# Editing a nanobody against a Rap1a/Tai family immunity protein

The target is a Rap1a/Tai family immunity protein from Mesorhizobium sp. AR07.

Target sequence: MKRNLIGPAALLMSALFAHQANAADAIENVQSLLGACKAGYGTFGNGYCLGYVGGFADAMVDNELAAKQAGLGRLGVICVSDPSPTYGAYVQAFVNWAQAHPANWQESKSNGVLEGLSQTWPCP

Starting nanobody, numbered sequentially along the chain: QVQLVESGGGLVQAGGSLRLSCAASGFTFSGFSMAWYRQAPGKEREWVAAIDYNGDKTKYADSVKGRFTISRDNAKNTVYLQMNSLKPEDTAVYYCYVGISGGYWGQGTQVTVSA

In silico complex, binder last:
């Protein structure tokens, strides 16, 4: 007779394991990325922000360079000077844009980085 | 992790039309310019068309101007090549391209235009 000991507690344990998402999964929109970028030096959030925003900017610059090297002219999203801006400058451009645009805080983090950087370093 | 998958190629008579699609994944598609290239047997890969990140600027090789139209749908992570008034000279493998980290290519889709 005794077999059905799998009850609500077993379902809760399964739900608890499902809640073990890493902190990167929680940073999905402009508001959460802004919070990460403003977190203190040495925090996971600050490191995530530098890597995400800096890596995004590097890819956008590579994309513009590839278009130029293929003879296609300027088709890039951002047009930076030489030398390229620092990761700190890219992060500050996103932060400035996000703080000025609270109406956009629910938009994806990638849209926010795209807007912030492209408005700071527009292409002609 | 970047993937580009072309589709829509096939056999078509001269004067006909085809629409190629390129489904993109593994990067933020809406942040990057995209291009189409083609390679005919025994020839070097040549650029065909390019489109900027939001679709505002397009460019075409002289051999396809007026016949081909590049477009994109950023909600679907897809770039398109509408090919009209096809000629036997358009016979090639068509490749989707994004210029990130030295470049990523799709597997290509064959277009064959019979006389």
């Amino acid at each position: 007779m005794k077999r059905n000991l799998i009850g609500p507690a077993a379902l809760l344990m399964s739900a608890l394991f499902a809640h073990q998402a890493n902190a990167a999964d929680a940073i999905e929109n402009v508001q959460s990325l802004l919070g990460a970028c403003k977190a203190g030096y040495g925090t996971f959030g600050n490191g995530y922000c530098l890597g995400y925003v800096g890596g995004f900017a590097d890819a956008m610059v590579d994309n513009e360079l590839a278009a130029k090297q293929a003879g296609l002219g300027r088709l890039g999203v951002i047009c930076v000077s030489d030398p390229s801006p620092t990761y700190g400058a890219y992060v500050q451009a996103f932060v400035n844009w996000a703080q000025a645009h609270p109406a956009n805080w629910q938009e994806s983090k990638s849209n926010g980085v795209l807007e912030g950087l492209s408005q700071t370093w527009p292409c002609p | 992790q970047v993937q580009l998958v072309e589709s829509g190629g096939g056999l078509v008579q001269a004067g006909g039309s085809l629409r190629l699609s390129c489904a993109a994944s593994g990067f933020t598609f809406s942040g990057f310019s995209m291009a189409w290239y083609r390679q005919a047997p025994g020839k070097e890969r040549e650029w065909v068309a390019a489109i900027d990140y939001n679709g505002d600027k397009t460019k075409y090789a002289d051999s396809v101007k007026g016949r081909f139209t590049i477009s994109r749908d950023n909600a679907k992570n897809t770039v398109y090549l509408q090919m009209n008034s096809l000629k036997p000279e358009d016979t090639a493998v068509y490749y989707c391209y994004v210029g990130i980290s030295g470049g990523y290519w799709g597997q290509g889709t064959q277009v064959t235009v019979s006389a």

Nothing here is measured in a lab: every structure and outcome is a computed prediction.

## Design 1: S30->R/K59->D/S101->L

This triple edit ranks worse than the starting nanobody, and its placement on the target becomes uncertain. In the original, K59 in CDR2 rests against the target's L72 and L75, while S30 and S101 only graze the surface. Aspartate lacks lysine's long carbon stretch for covering leucines, though any of the edits could be responsible.

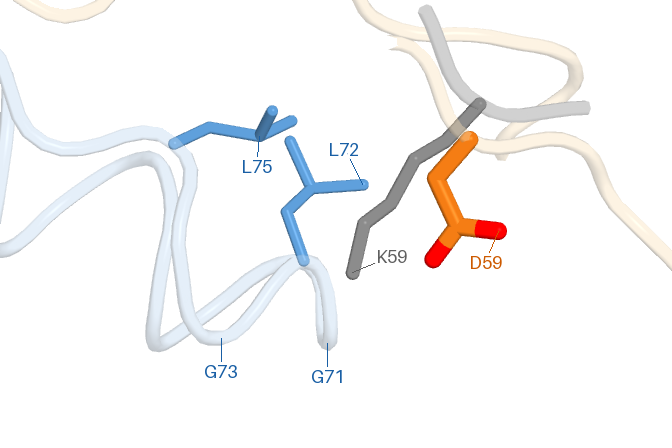
K59->D near target residues L72 and L75, with the old side chain gray, the new one orange and the target blue. Here and below, any dashes link polar atoms that lie close in one sampled model; the text counts only contacts that most of the models share.

## Design 2: K59->R/S101->D

The pair ranks far worse than the start, with no reliable binding mode. Arginine keeps the charge at 59 but brings a broader tip to the target's leucines. Aspartate at 101 in CDR3 could also repel the target's nearby D62.

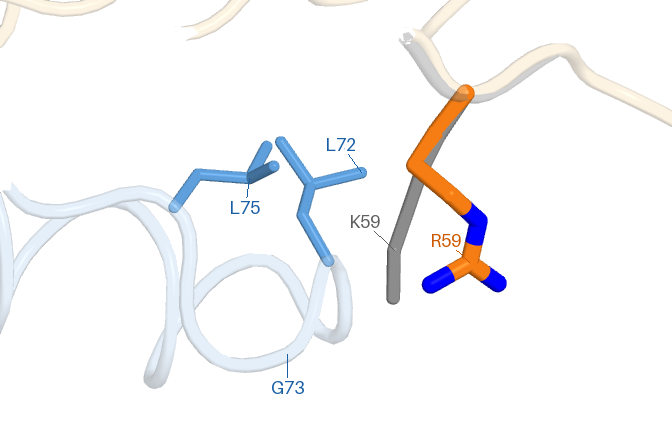
K59->R overlaid on the earlier pose, beside target residues L72 and L75.

## Design 3: A50->R

A50->R is computed to be highly unfavorable. The small CDR2 alanine sits at the edge of the target's L72 and L75. The model cannot settle on a complex with arginine there, perhaps because a long, charged side chain crowds this greasy spot.

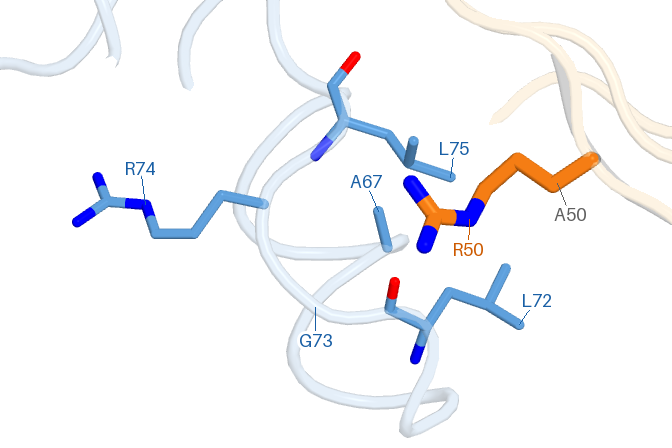
A50->R overlaid on the earlier pose, near target residues L72, R74 and L75.

## Design 4: S33->Y

With S33->Y, the nanobody is expected to be a stronger binder, and it becomes the current lead. Serine in CDR1 touches the target's L75 and hydrogen-bonds to its backbone. Tyrosine gives up that bond, keeps the one from its own backbone to target N63, and spreads across N63, A66, A67, L72 and L75. Covering this largely nonpolar patch, which spans a helix and a loop, probably outweighs the lost bond.

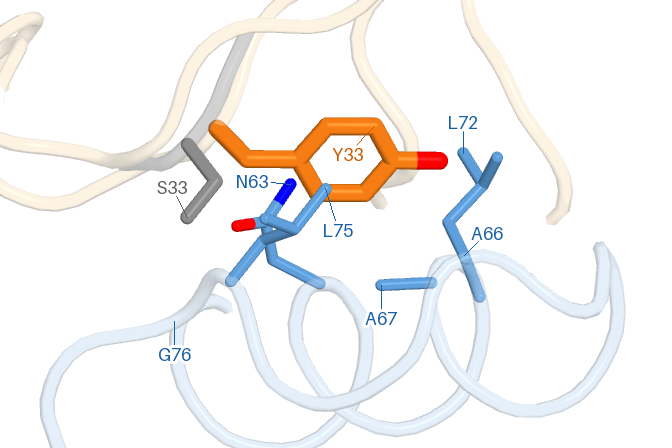
S33->Y among target residues N63, A66, A67, L72 and L75.

## Design 5: F32->M/Y53->V/K57->Q

These edits rank far worse than the current lead, and the docking is uncertain. They remove two aromatic rings: F32 lies against the target's A59, M60 and N63, and Y53 covers its G76 and V77. Either loss could matter, while K57 has only a marginal contact to lose.

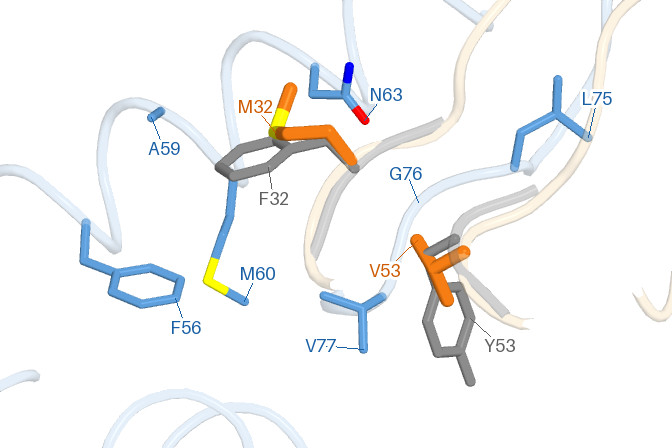
Y53->V and F32->M overlaid on the earlier pose, with target residues M60, N63, G76 and V77.

## Design 6: F32->L/Y33->V

A much weaker binder is expected from this pair, which yields no dependable structure of the complex. Both CDR1 replacements are hydrophobic but smaller. Valine probably cannot span the target from N63 to L72 as tyrosine does, although the leucine may share the blame.

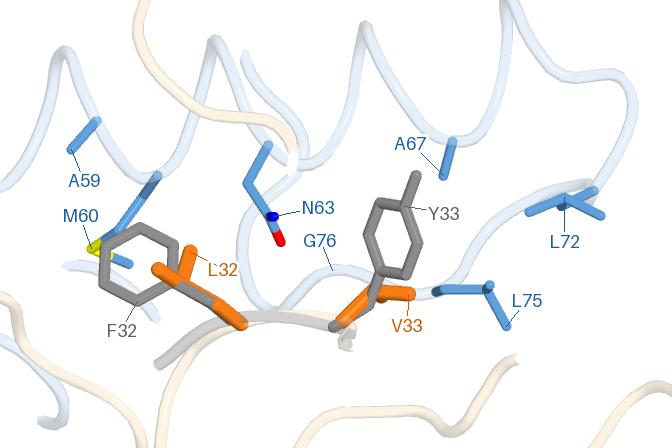
Y33->V and F32->L overlaid on the earlier pose, with target residues M60, N63, L72 and L75.

## Design 7: G31->F

G31->F ranks far worse. The CDR1 glycine lies just within reach of the target's M60, N63, V77 and L114. That mostly hydrophobic neighborhood should suit phenylalanine chemically, so the failure to find a convincing fit may reflect the ring's bulk or a change in loop shape.

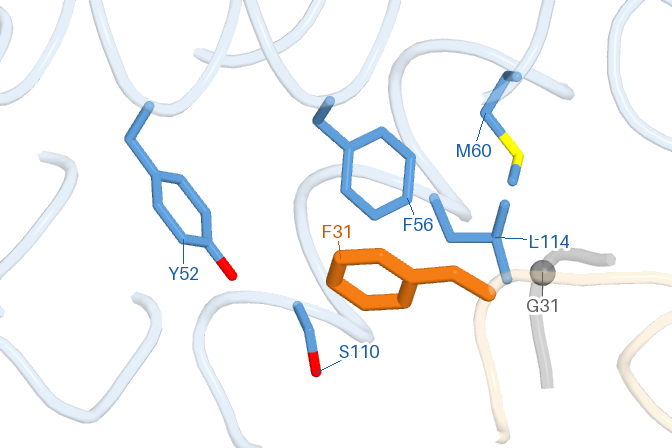
G31->F near target residues F56, M60 and L114.

## Design 8: D52->S/G99->D

This pair is computed to be highly favorable, and both edits join the current lead. S52 in CDR2 keeps the contact with target L75 without putting a charge beside it. D99 in CDR3 retains a backbone hydrogen bond to target N63, drops the backbone-to-backbone one, and adds contact with A66.

Elsewhere, the nanobody's K57 gains a hydrogen bond to the backbone of target R74, and S101 gains one to target D62. K59 loses its bond to the backbone of L72, and T28 leaves S110. The gain may come from this wider resettling.

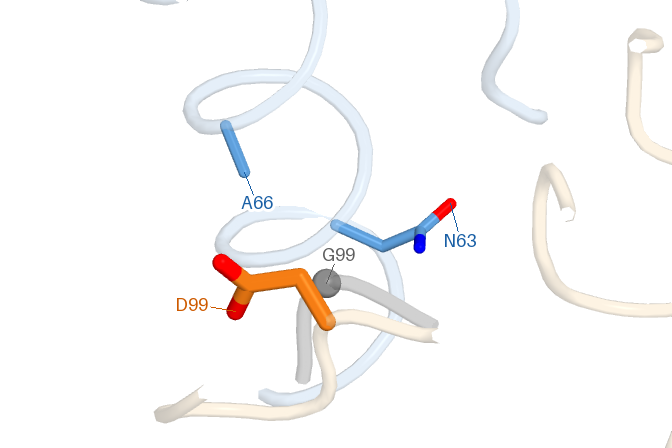
G99->D beside target residues N63 and A66.

## Design 9: G31->I/D99->G

Together, these edits rank far worse than the new lead and leave the nanobody without a well-defined position. Isoleucine adds bulk near the target's F56 and M60, while glycine removes the side chain that meets its A66. Their effects cannot be separated here.

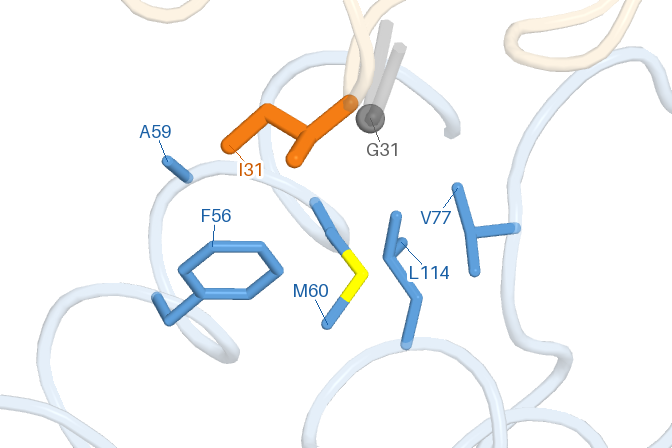
G31->I near target residues F56, M60, V77 and L114.

## Design 10: G31->I

On its own, G31->I is computed to be unfavorable. Isoleucine does reach the target's F56, M60 and L114, and K57 gains a hydrogen bond to the backbone of target P124. But the neighboring F32 loses its hold on F56 and M60, suggesting that the two side chains compete for one surface.

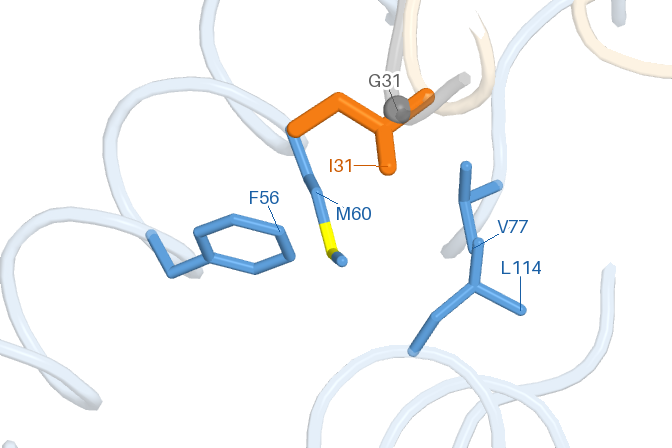
G31->I against target residues F56, M60, V77 and L114.

## Design 11: S52->T

One added methyl group makes this design rank far worse. Threonine still touches target L75, but Y33 loses target A66 and K57 loses its bond to the backbone of R74. The earlier T28 and K59 contacts return. The branched side chain may shift the nanobody's seating, though these modest changes do not fully explain so large a drop.

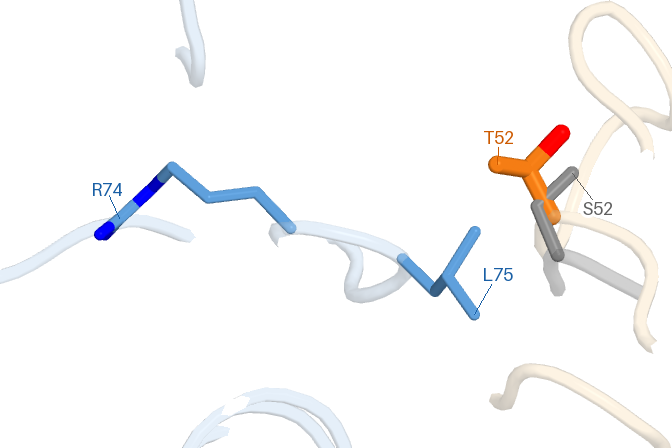
S52->T beside target residues R74 and L75.

## Design 12: G31->L/Y33->V

This variant is expected to be a far weaker binder, and the model cannot place it reliably. As in design 6, valine replaces the ring covering the target from N63 to L75. That shared loss is a plausible cause, but leucine at 31 could also crowd F32.

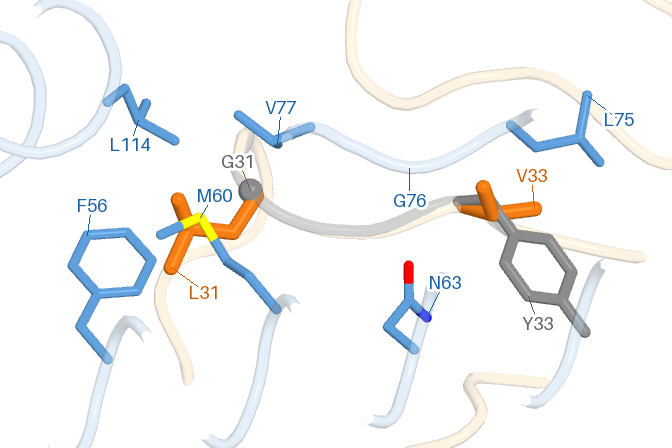
Y33->V and G31->L overlaid on the earlier pose, with target residues F56, M60, N63 and L75.

## Design 13: F32->Y

F32->Y is computed to be strongly unfavorable, with no clear binding mode. In the current lead, the phenylalanine nestles against the target's F56, A59, M60 and N63. An added hydroxyl may lack either room or a hydrogen-bonding partner there.

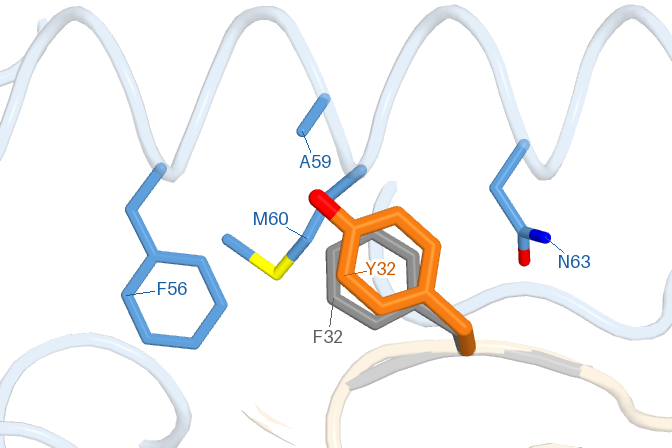
F32->Y overlaid on the earlier pose, with target residues F56, A59, M60 and N63.

## Design 14: S30->K/G31->I/S101->K

The combination ranks better, and all three edits carry forward. K30 reaches much farther than serine, hydrogen-bonding to the target's S110 and N111 and lying along L114. I31 covers target F56, M60 and V77, leaving F32 with only N63. K101 loses serine's bond to target D62 and finds no lasting partner. Elsewhere, A50 meets target L72 and K57 bonds to the backbone of P124.

Since G31->I alone is unfavorable, one or both lysines appear to tip the balance. The contacts point toward K30, but it is not tested alone.

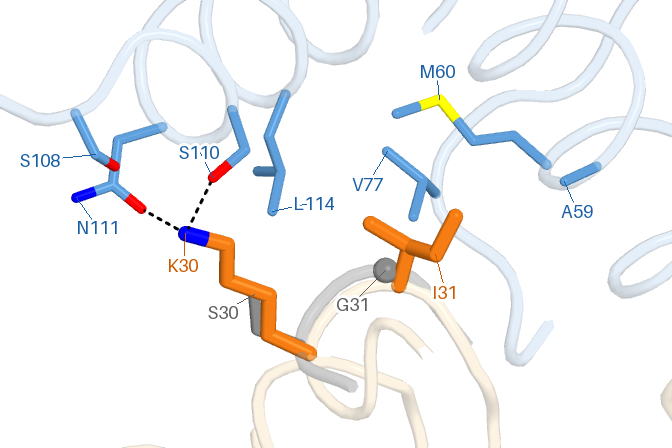
G31->I and S30->K with target residues M60, V77, S110, N111 and L114.

## Design 15: D99->G

Restoring glycine gives what is expected to be a weaker binder. The backbone hydrogen bond to target N63 survives and F32 regains target A59, but position 99 no longer touches A66. Aspartate therefore seems to earn its place, perhaps through that contact or by steadying CDR3.

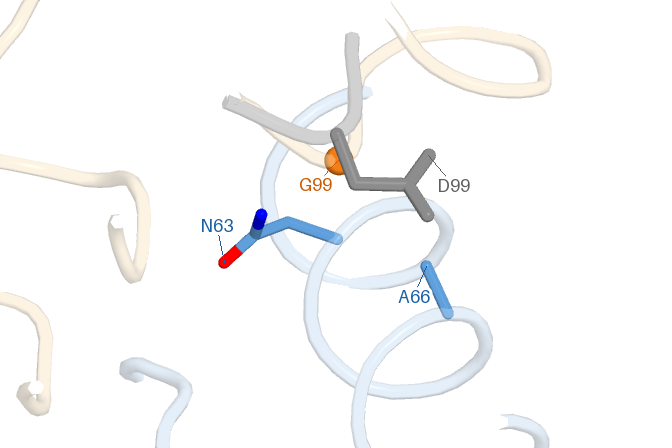
D99->G beside target residues N63 and A66.

## Design 16: I100->G

I100->G ranks about the same, so the current lead keeps its isoleucine. This CDR3 side chain has no persistent target contact, and glycine only skims the target's D62 and N63. K57 gains target L75 while A50 loses L72. Position 100 appears to contribute little in this design.

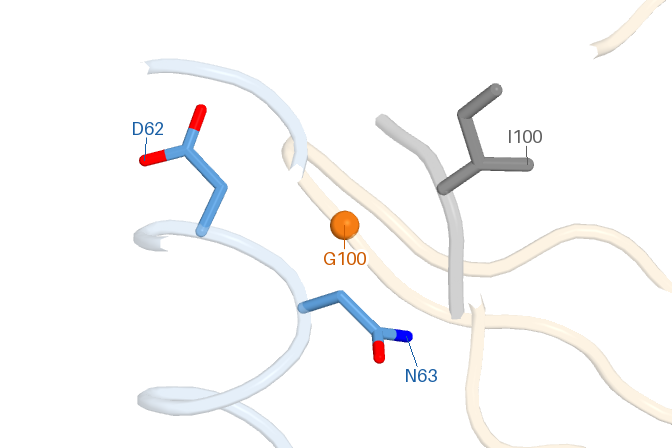
I100->G near target residues D62 and N63.

## Design 17: K30->H/I31->M/K59->S

This set is computed to be very unfavorable, and the complex becomes poorly defined. Histidine may fall short of the target's S110 and N111, methionine is floppier than isoleucine against F56 and M60, and serine probably cannot replace K59's contact with L72 or its bond to the backbone of G71. No single culprit can be named.

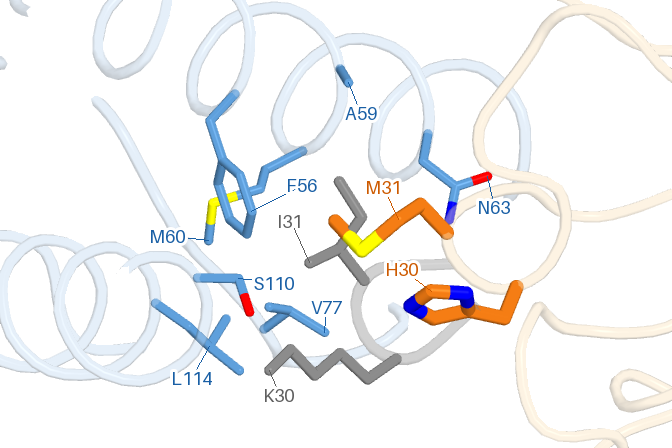
I31->M and K30->H near target residues F56, M60, S110 and L114.

## Design 18: Y53->I/K57->Y

These CDR2 edits rank far worse, with no trustworthy placement. Y53 pairs its backbone with that of target L75 and covers G76, V77 and L114, while K57 hydrogen-bonds to the backbones of target R74 and P124. Isoleucine could keep the backbone pairing but offers less surface, and tyrosine is a poor substitute for lysine's flexible, charged tip.

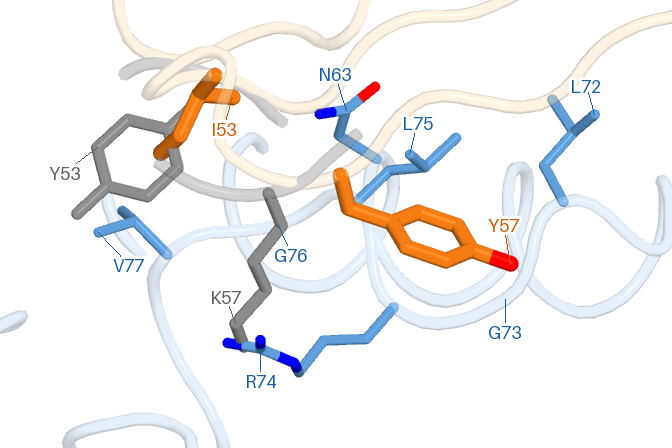
Y53->I and K57->Y near target residues R74, L75, G76 and V77.

## Design 19: F32->V

F32->V is expected to make a stronger binder and becomes the current lead. With I31 covering the target's F56 and M60, phenylalanine touches only N63, and valine preserves that contact. K101 now forms a salt bridge with target D62, and K57 settles against L75. Trimming an underused ring may let the loops sit more comfortably.

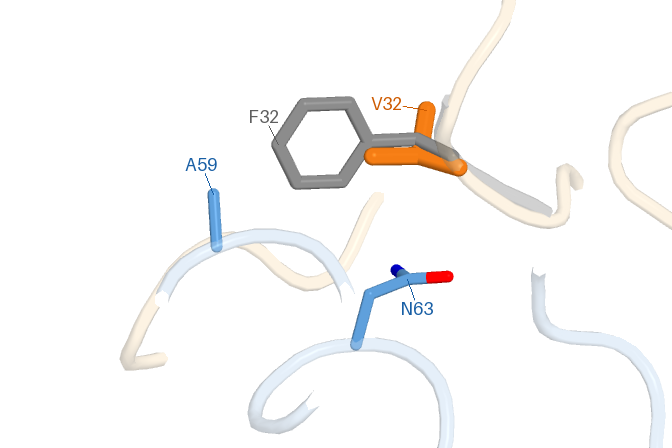
F32->V beside target residues A59 and N63.

## The final design

Design 19 is the best overall and ranks far better than the start, with a confidently predicted interface. It carries S30->K/G31->I/F32->V/S33->Y/D52->S/G99->D/S101->K.

Final sequence: QVQLVESGGGLVQAGGSLRLSCAASGFTFKIVYMAWYRQAPGKEREWVAAISYNGDKTKYADSVKGRFTISRDNAKNTVYLQMNSLKPEDTAVYYCYVDIKGGYWGQGTQVTVSA

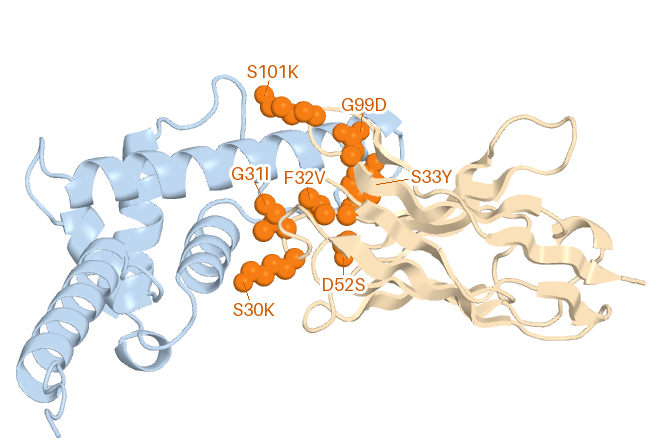
The final complex, with the target pale blue, the nanobody pale orange and the changed side chains as orange spheres.

## What this target wants

The predictions favor a broad aromatic side chain at nanobody position 33, bridging the target's N63 helix and its L72/L75 loop. They also favor hydrophobic cover for target F56 and M60, supplied mainly by either F32 or I31. With I31 in place, the smaller valine is preferred at 32.

Along the target's loop, the best model has a small serine at 52, Y53 over G76 and V77, and W47 and K59 against L72. Polar contacts complete the interface: K30 with target S110, K57 with the backbones of R74 and P124, D99's backbone with N63, and K101 with D62. Support for Y53 and the lysines comes from contacts and combined edits, so their individual value is less certain.

The predictions disfavor phenylalanine at 31, tyrosine at 32, arginine at 50, threonine at 52 and a return to glycine at 99. Every design that replaces Y33, Y53 or K59 also ranks worse, though always alongside other edits.